# Designing a minibinder against an aminoglycoside phosphotransferase domain

The target is a bacterial aminoglycoside phosphotransferase domain-containing protein.

Target sequence: MIPDAWSALRGLSIRPAADAGLINTTLVAGDPPRFVVQRVHPVFAPEVHHDIEAITAHLATRGLTTPRLVRADDGALWARDESGGVWRVMDFIPGRTLHRVSSPALAREAAAFVARFHDALDDLTHDYRHIRPGAHDTPLHMERLRDIAFTDTPAPEGPPARDGAPAPDDARALAEAILDAWRTWHGRLDLPPRHCHGDLKISNLRFTEDDRALCLLDLDTLASYPLDVELGDAFRSWCNPTGEDVTDTQFDVPIFAAAVAGYTAVRPFTAEEREALGGAAERIALELAARFCRDAFDDRYFGWDPTRFPSRVAHNLHRARGQLSLALSARRQRPLLERALLEHPRR

Starting minibinder sequence: DEEEDEELERLMRAIEARAVMSDALFKEDFNDDDARELVRKFKEFGFSAEDLEQQYNKIMDALDRFLDDEEGRRMDDAFDLAEAIWE

Computed backbone of the complex, before any changes:
């Protein structure tokens, strides 16, 4: 259970967080709330806490609110329980969590905060201790899809091991469509890395009751990434009004334009960044389509809803079609996205 | 009030079960003894084999962007072993 390493927790009520993420265990201590208490999933090495401390200390010197780590009584940033599980404590930050970008005004506010986060870190020198290689390596994911769908080397043939169903004949056709869309994608892949959050879904921002952004949460993904990876993934998420489970989606250009306006009011893009960002959300959507489609041949990584679909493969092909549809919608609207990126911020 | 305390206890059990499963299935050297311990703990929490699969699907769906191929395959293989031992 929670290790007895923080005397500040003694006597406090402990309960699940209302909007807890699924990867880490998240509890709230105190009534009224005083602390967030988390058990960290082992996919995140404990060394991530040194990255969190370095980033949050720097952000504090720039006046940004952060979920600061509360040191254990011995000064450590984390402690282990009896089973070796890693635990941490952070200050509780009041506010609310949103799950959709419901308006251009919200997109502008969220993107402006992300820009303040990026700007505040521009002068930080920090060597990241927790590194997850290959994140959003689109060419690698496309190569993997091509290899498993079309190579002479035997993949596990026929049905996925767990559900027994054979890969549908149309899975190869979908793989061809995704790979063709990638082959004809144009844009830059060569932006320099910079300090990034690494997971900018809207639910990772904390908001006031009147929808002002307060801080970014879930700092386990802090990394040095190119800006188009960071913002491409954010825009893929924010500008998809129907979510991943819908196969006929439209990329939301008003949300995109508002986000660009909010971001650039704080941090203007360079010419190179503007050139990369026009295709960034499309690229990340194609990457995710490839990952879901690959599941039809290997049946790994993704959960599924057996109340809605006959198999894991069927559900994840449905997701792959949705991401391809989103990507192609962004492609069709590329001139509007590029126009938004060339406009000066309004005051 | 007593109903709120019972709901809280159920929520805490579900969270603990998910944490136990996540840690166990992520082990590189997951073996039969690990599988038996995981199944024993899930039964102690009052969960069914269907609950085991439901929690596994949620965990894998959340982890998808962080796992490499080898890690994902190992977790799937570990889950399959635990499921087989359950029966």
């Amino acid at each position: 259970m929670i290790p007895d390493a923080w005397s500040a927790l003694r006597g406090l009520s402990i309960r699940p967080a209302a909007d807890a993420g699924l990867i880490n265990t998240t509890l709230v201590a105190g009534d009224p709330p005083r602390f967030v208490v988390q058990r960290v999933h082992p996919v995140f090495a404990p060394e991530v806490h040194h990255d969190i401390e370095a980033i949050t200390a720097h952000l504090a010197t720039r006046g940004l609110t952060t979920p600061r780590l509360v040191r254990a009584d011995d000064g450590a940033l984390w402690a282990r329980d009896e089973s070796g599980g890693v635990w941490r404590v952070m200050d509780f930050i009041p506010g609310r969590t949103l799950h959709r970008v419901s308006s251009p005004a919200l997109a502008r506010e969220a993107a402006a905060f992300v820009a303040r986060f990026h700007d505040a870190l521009d002068d930080l020198t920090h060597d990241y201790r927790h590194i997850r290689p290959g994140a959003h390596d689109t060419p690698l994911h496309m190569e993997r899809l091509r290899d498993i769908a079309f190579t002479d080397t035997p993949a596990p043939e026929g049905p996925p091991a767990r559900d027994g169903a054979p890969a549908p004949d149309d899975a190869r056709a979908l793989a061809e469509a995704i790979l063709d869309a990638w082959r004809t994608w144009h844009g830059r892949l060569d932006l320099p890395p910079r300090h990034c959050h690494g997971d900018l879904k809207i639910s990772n921002l904390r908001f006031t009751e009147d929808d002002r952004a307060l801080c970014l949460l879930d700092l386990d993904t802090l990394a040095s990434y190119p800006l188009d990876v960071e913002l491409g993934d954010a825009f893929r998420s924010w500008c998809n009004p129907t979510g991943e489970d819908v196969t006929d989606t439209q990329f939301d250009v008003p949300i995109f334009a508002a986000a660009v306006a909010g971001y650039t009011a704080v941090r203007p893009f360079t010419a190179e960044e503007r050139e990369a960002l026009g295709g960034a959300a499309e690229r990340i959507a194609l990457e995710l389509a490839a990952r879901f489609c690959r599941d039809a041949f290997d049946d790994r990584y993704f959960g599924w809803d057996p109340t809605r679909f006959p198999s894991r493969v069927a559900h994840n092909l449905h997701r792959a079609r949705g991401q391809l549809s989103l990507a192609l919608s962004a492609r069709r609207q590329r001139p509007l996205l590029e126009r938004a990126l060339l406009e000066h911020p309004r005051r | 009030d007593e109903e709120e305390d019972e709901e809280l206890e159920r929520l805490m059990r579900a969270i603990e079960a998910r944490a136990v499963m996540s840690d166990a299935l992520f082990k590189e050297d997951f073996n039969d003894d690990d599988a038996r311990e995981l199944v024993r703990k899930f039964k102690e929490f009052g969960f069914s084999a269907e609950d085991l699969e439901q929690q596994y699907n949620k965990i894998m769906d959340a982890l998808d962007r962080f796992l490499d191929d080898e890690e994902g395959r190992r977790m799937d293989d570990a889950f399959d072993l635990a499921e087989a031992i359950w029966e």

All structures and binding outcomes described here are computed predictions, and none has been measured.

## Helix 4 and neighbouring helix 3

The first round makes R73E in helix 4 of the binder, and predicted affinity is essentially unchanged. R73 forms a salt bridge with target D298 but lies near the like charge of target R294, whereas E73 rests against target R300. Losing both an attraction and a repulsion may amount to an even trade. The starting design remains the parent, the best design so far, on which the next edit is made.

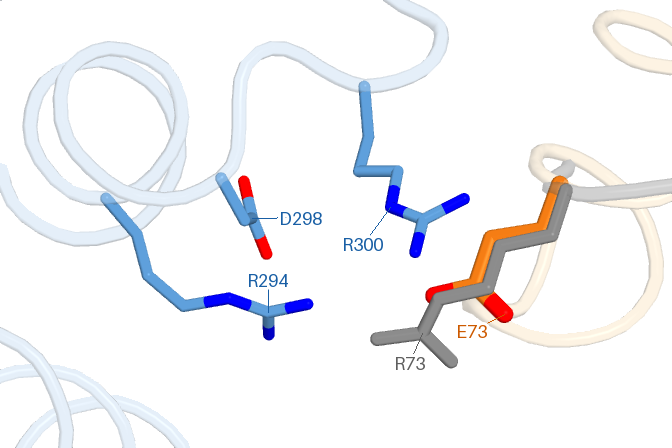
R73E, with the old side chain in gray, the new one in orange and target R294, D298 and R300 in blue. Each close-up shows one of several predicted models, with close polar atoms joined by dashes; the text counts only contacts that most of the models share.

A62G, in binder helix 3, is predicted to strengthen binding. The alanine presses against target L22 and I23, which glycine only grazes. Elsewhere, binder L11, I15 and D64 gain contact with target P16, L27 and Y301, respectively, while binder R65 leaves target D199 and binder F66 leaves target F44. Removing the methyl group may let the binder settle differently, outweighing the usual cost of glycine in a helix. A62G is carried forward in the new parent.

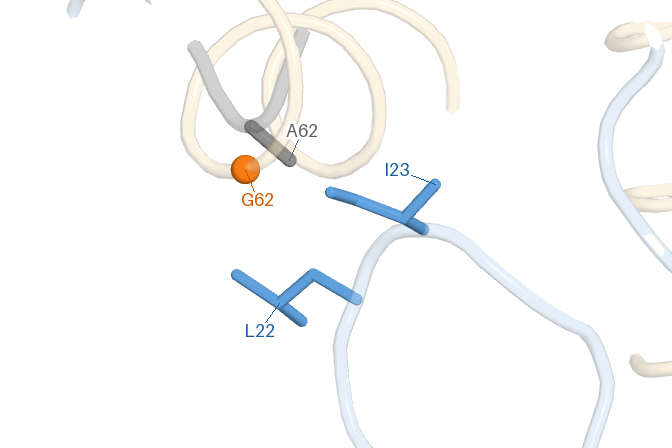
A62G beside target L22 and I23.

In helix 4, D76S is expected to leave affinity about where it is. The aspartate's salt bridge with target R312 gives way to a hydrogen bond from serine to the backbone of target R300, and both residues touch target Y301. One polar interaction appears to compensate for the other, and the parent keeps D76.

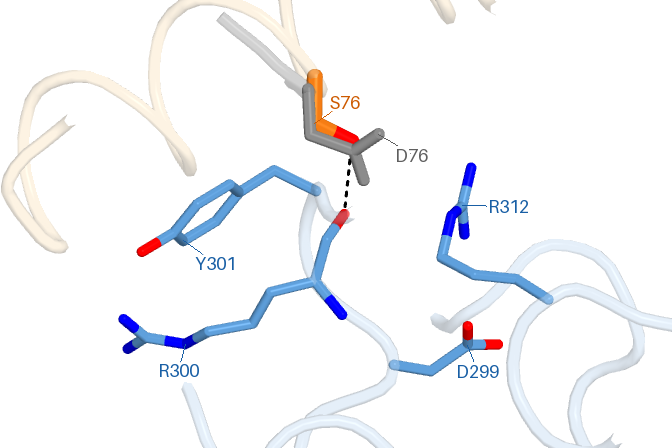
D76S with target D299, R300, Y301 and R312.

The next round, R73W, makes no appreciable difference to predicted binding. In this parent, R73 sits near target R294 without a salt bridge. Tryptophan removes that repulsion and lies against target P159, P160 and D298, but these plausible contacts bring no evident benefit. The edit is set aside.

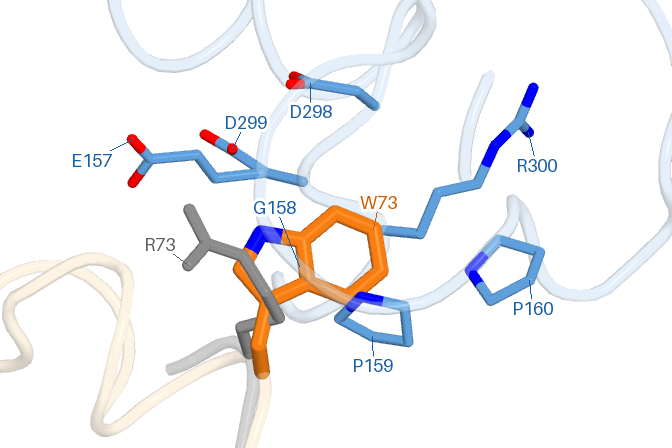
R73W with target E157 to P160 and D298 to R300.

## Helices 1 and 3 against the target's N-terminal region

Shortening a hydrophobic side chain in helix 3 with L63V is predicted to preserve affinity. L63 contacts target I23, H41 and V43, and valine keeps H41 and V43 but no longer reaches I23. New packing, including binder F66 against target F44 and binder L67 against target V43, may make up the difference. The parent retains leucine.

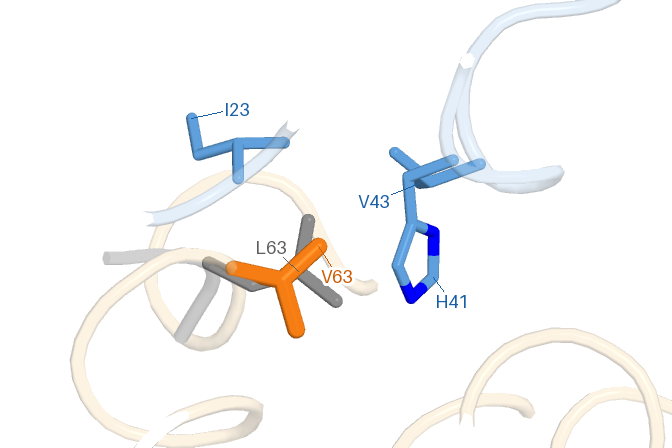
L63V next to target I23, H41 and V43.

Predicted binding also holds steady with E16K, a charge reversal in helix 1. Glutamate and lysine both lean on target M1, suggesting that this contact depends little on charge. Binder L8 and M12 lose their respective contacts with target R15 and L27 at no apparent cost. The edit is not kept.

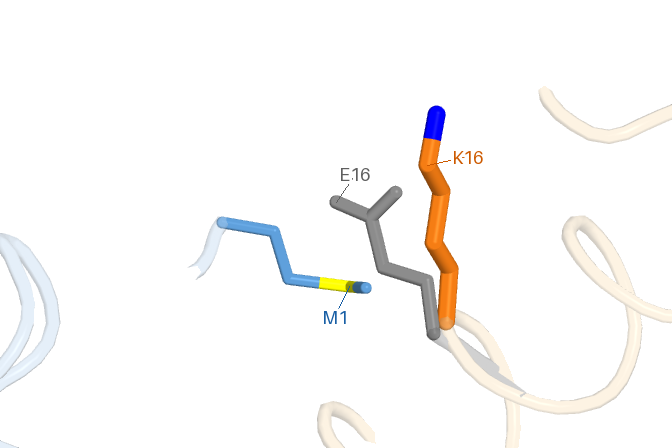
E16K alongside target M1.

## Helices 3 and 4 among the target's charged residues

R65K, in helix 3, is predicted to weaken binding. In the parent, R65 forms a salt bridge with target E244, lies along target L288 and F292, and hydrogen-bonds through its backbone to target R291, despite the nearby positive charge of target R319. Lysine instead pairs with target D199 and D233, close to target R236. Binder D64 also loses its contacts with target Y301 and G303, and binder D69 its hydrogen bond to Y301. The new salt bridges probably fail to repay the lost packing and hydrogen bonds, and R65 stays.

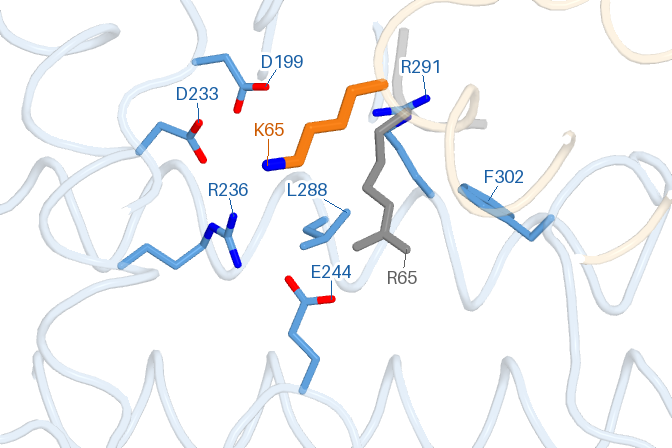
R65K among target D199, D233, R236, E244, L288, R291 and F302.

E71F, in helix 4, is expected to reduce affinity sharply. E71 forms a salt bridge with target R132, while the uncharged phenylalanine finds no lasting partner. Binder D64 again loses its hold on target Y301 and G303, and binder I15 separates from target L27. The missing charge pair is the likeliest cause, perhaps compounded by these wider shifts. The parent keeps E71.

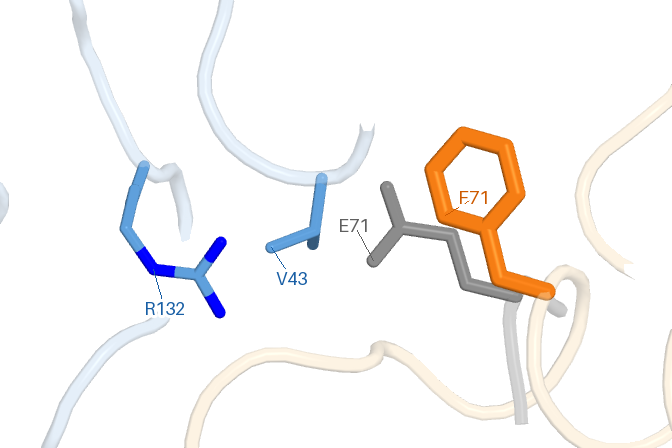
E71F with target V43 and R132.

With E53V in helix 3, computed affinity stays much the same. Neither glutamate nor valine makes a persistent contact with the target, which probably explains the indifference. A salt bridge appears elsewhere, between binder D80 and target R162, without a clear gain, and the edit is dropped.

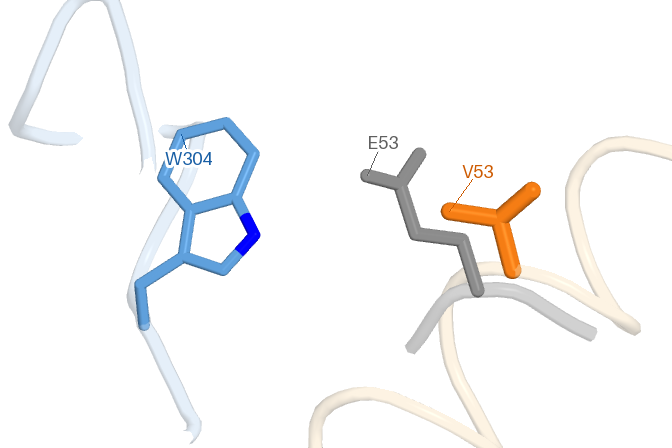
E53V shown with target W304.

R73E, now made on the parent carrying A62G, is predicted to neither strengthen nor weaken binding. The repulsion from target R294 disappears, and both E73 and binder D69 form salt bridges with target R300. These contacts look favorable and do not explain the neutral result. The parent is unchanged.

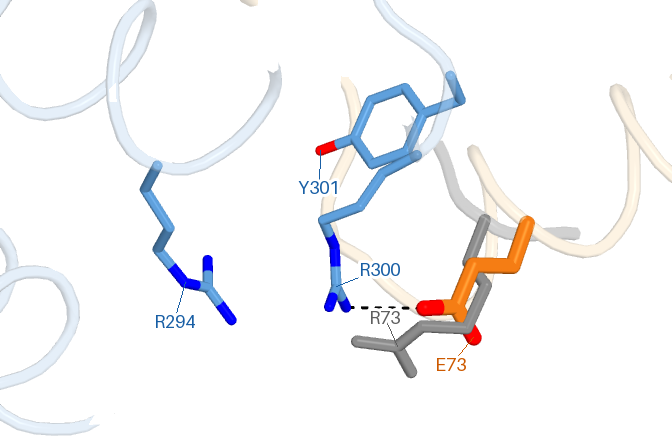
R73E with target R294, R300 and Y301.

At the adjacent position in helix 4, G72P is predicted to weaken binding greatly. Glycine only brushes target Y301, and proline makes fuller contact with it. However, binder M60 and D64 both lose their packing against that tyrosine, and D64 loses its hydrogen bond to the backbone of target G303. Proline is rigid and lacks an amide hydrogen, so it may distort the helix or crowd Y301 away from its other partners. G72 is retained.

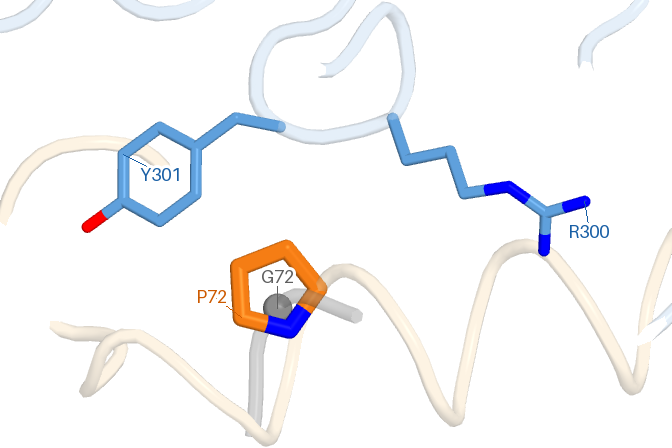
G72P beside target R300 and Y301.

## Helix 1 on the target's strands

A19I, in helix 1, is expected to enhance affinity. Alanine contacts only target R39, through packing and a hydrogen bond from its own backbone. Isoleucine gives up that bond but spans target M1, T25, R39 and W87. Its binder neighbour R18 also comes to lie against target T25, hydrogen-bonding to it and to the backbone of target I23. The larger, branched side chain probably buries surface that alanine leaves uncovered. A19I joins A62G in the parent.

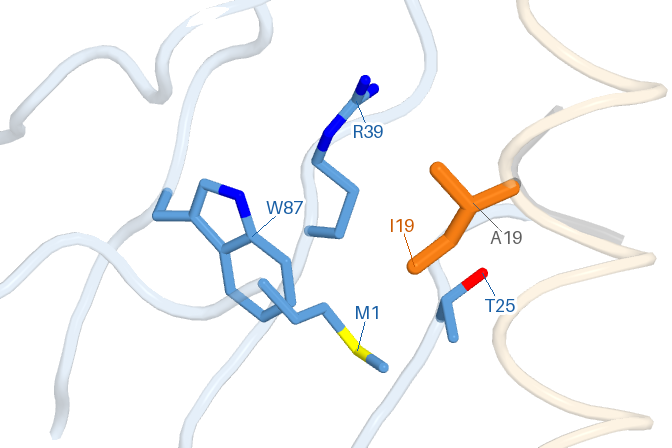
A19I with target M1, T25, R39 and W87.

## Helices 3 and 4 along target L288 to F302

R65L leaves predicted affinity level with that of the new parent. Leucine forfeits the salt bridge to target E244 but avoids the repulsion from target R319. It preserves the packing against target L288, F292 and F302 and the backbone hydrogen bond to target R291, against which it also rests. Elsewhere, binder R18 loses its bond to target I23. Taken with R65K, this suggests that occupying the nonpolar patch matters more than carrying a positive charge. The parent keeps arginine.

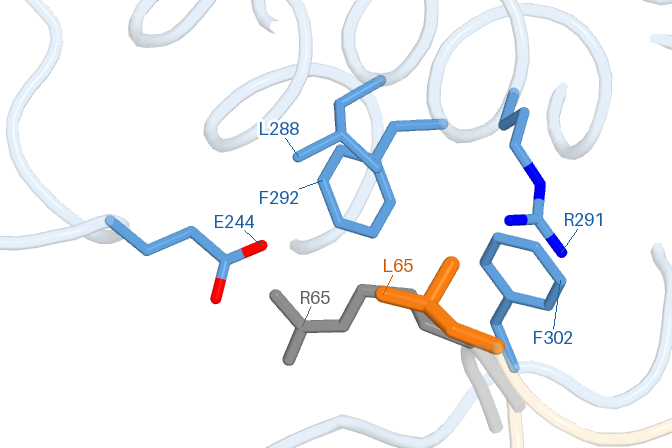
R65L among target E244, L288, R291, F292 and F302.

On this same parent, R73E is again expected to have little effect on affinity. Glutamate forms a salt bridge with target R300, but exchanges a like-charged neighbour, target R294, for another, target D298. Since no variant at binder position 73 shifts the outcome, its contacts probably contribute little. The edit is not adopted.

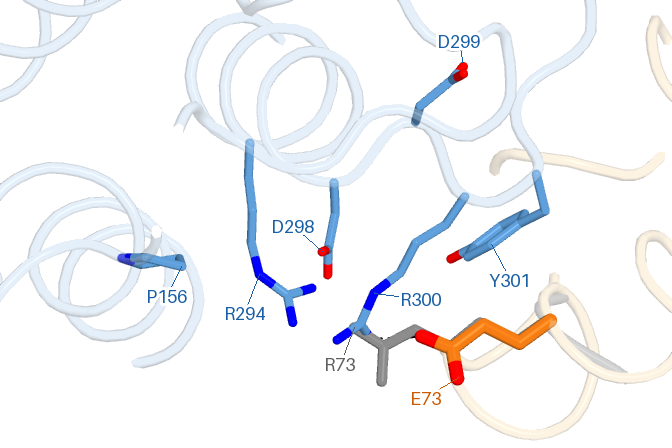
R73E with target P156, R294 and D298 to Y301.

## The interface as a whole

The best design carries A19I and A62G. Its interface is modelled with confidence, and it is predicted to bind far more strongly than the starting design.

Final sequence: DEEEDEELERLMRAIEARIVMSDALFKEDFNDDDARELVRKFKEFGFSAEDLEQQYNKIMDGLDRFLDDEEGRRMDDAFDLAEAIWE

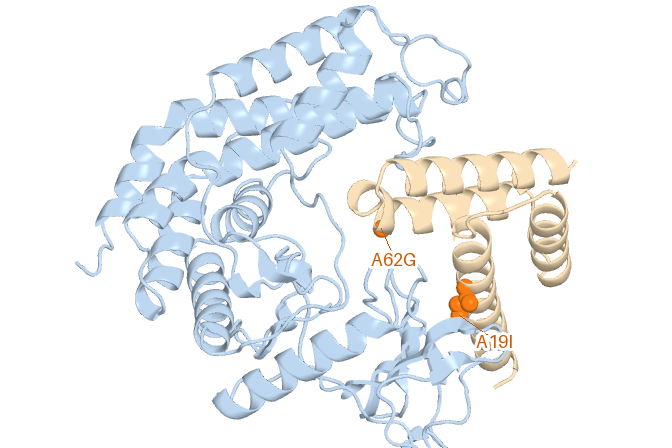
The final complex, with the target in pale blue, the binder in pale orange and the edited positions, A19I and A62G, as orange spheres.

The predictions favor a binder whose helix 1 lays nonpolar side chains across the target's N-terminal strands, with isoleucine preferred to alanine at position 19, where it reaches target M1, T25, R39 and W87. In helix 3 they favor minimal bulk at position 62, opposite target L22 and I23, and accept leucine or valine at 63. Position 65 appears to need a side chain that stays against target L288 and F292, as arginine and leucine do. In helix 4, they favor glutamate at 71, paired with target R132, and glycine over proline at 72.

Other modelled contacts are not tested by any edit: binder F26 against target H41 to V43, binder D23 paired with target R39, and binder D69 with target R144 and R294. The substitutions tried at binder positions 16, 53, 73 and 76 offer no predicted gain, even where they add a salt bridge.

The predictions argue against lysine at 65, phenylalanine at 71 and proline at 72. Each of these edits also separates binder D64 from target Y301 and G303, which suggests, without isolating the cause, that a binder should keep its hold on this target loop.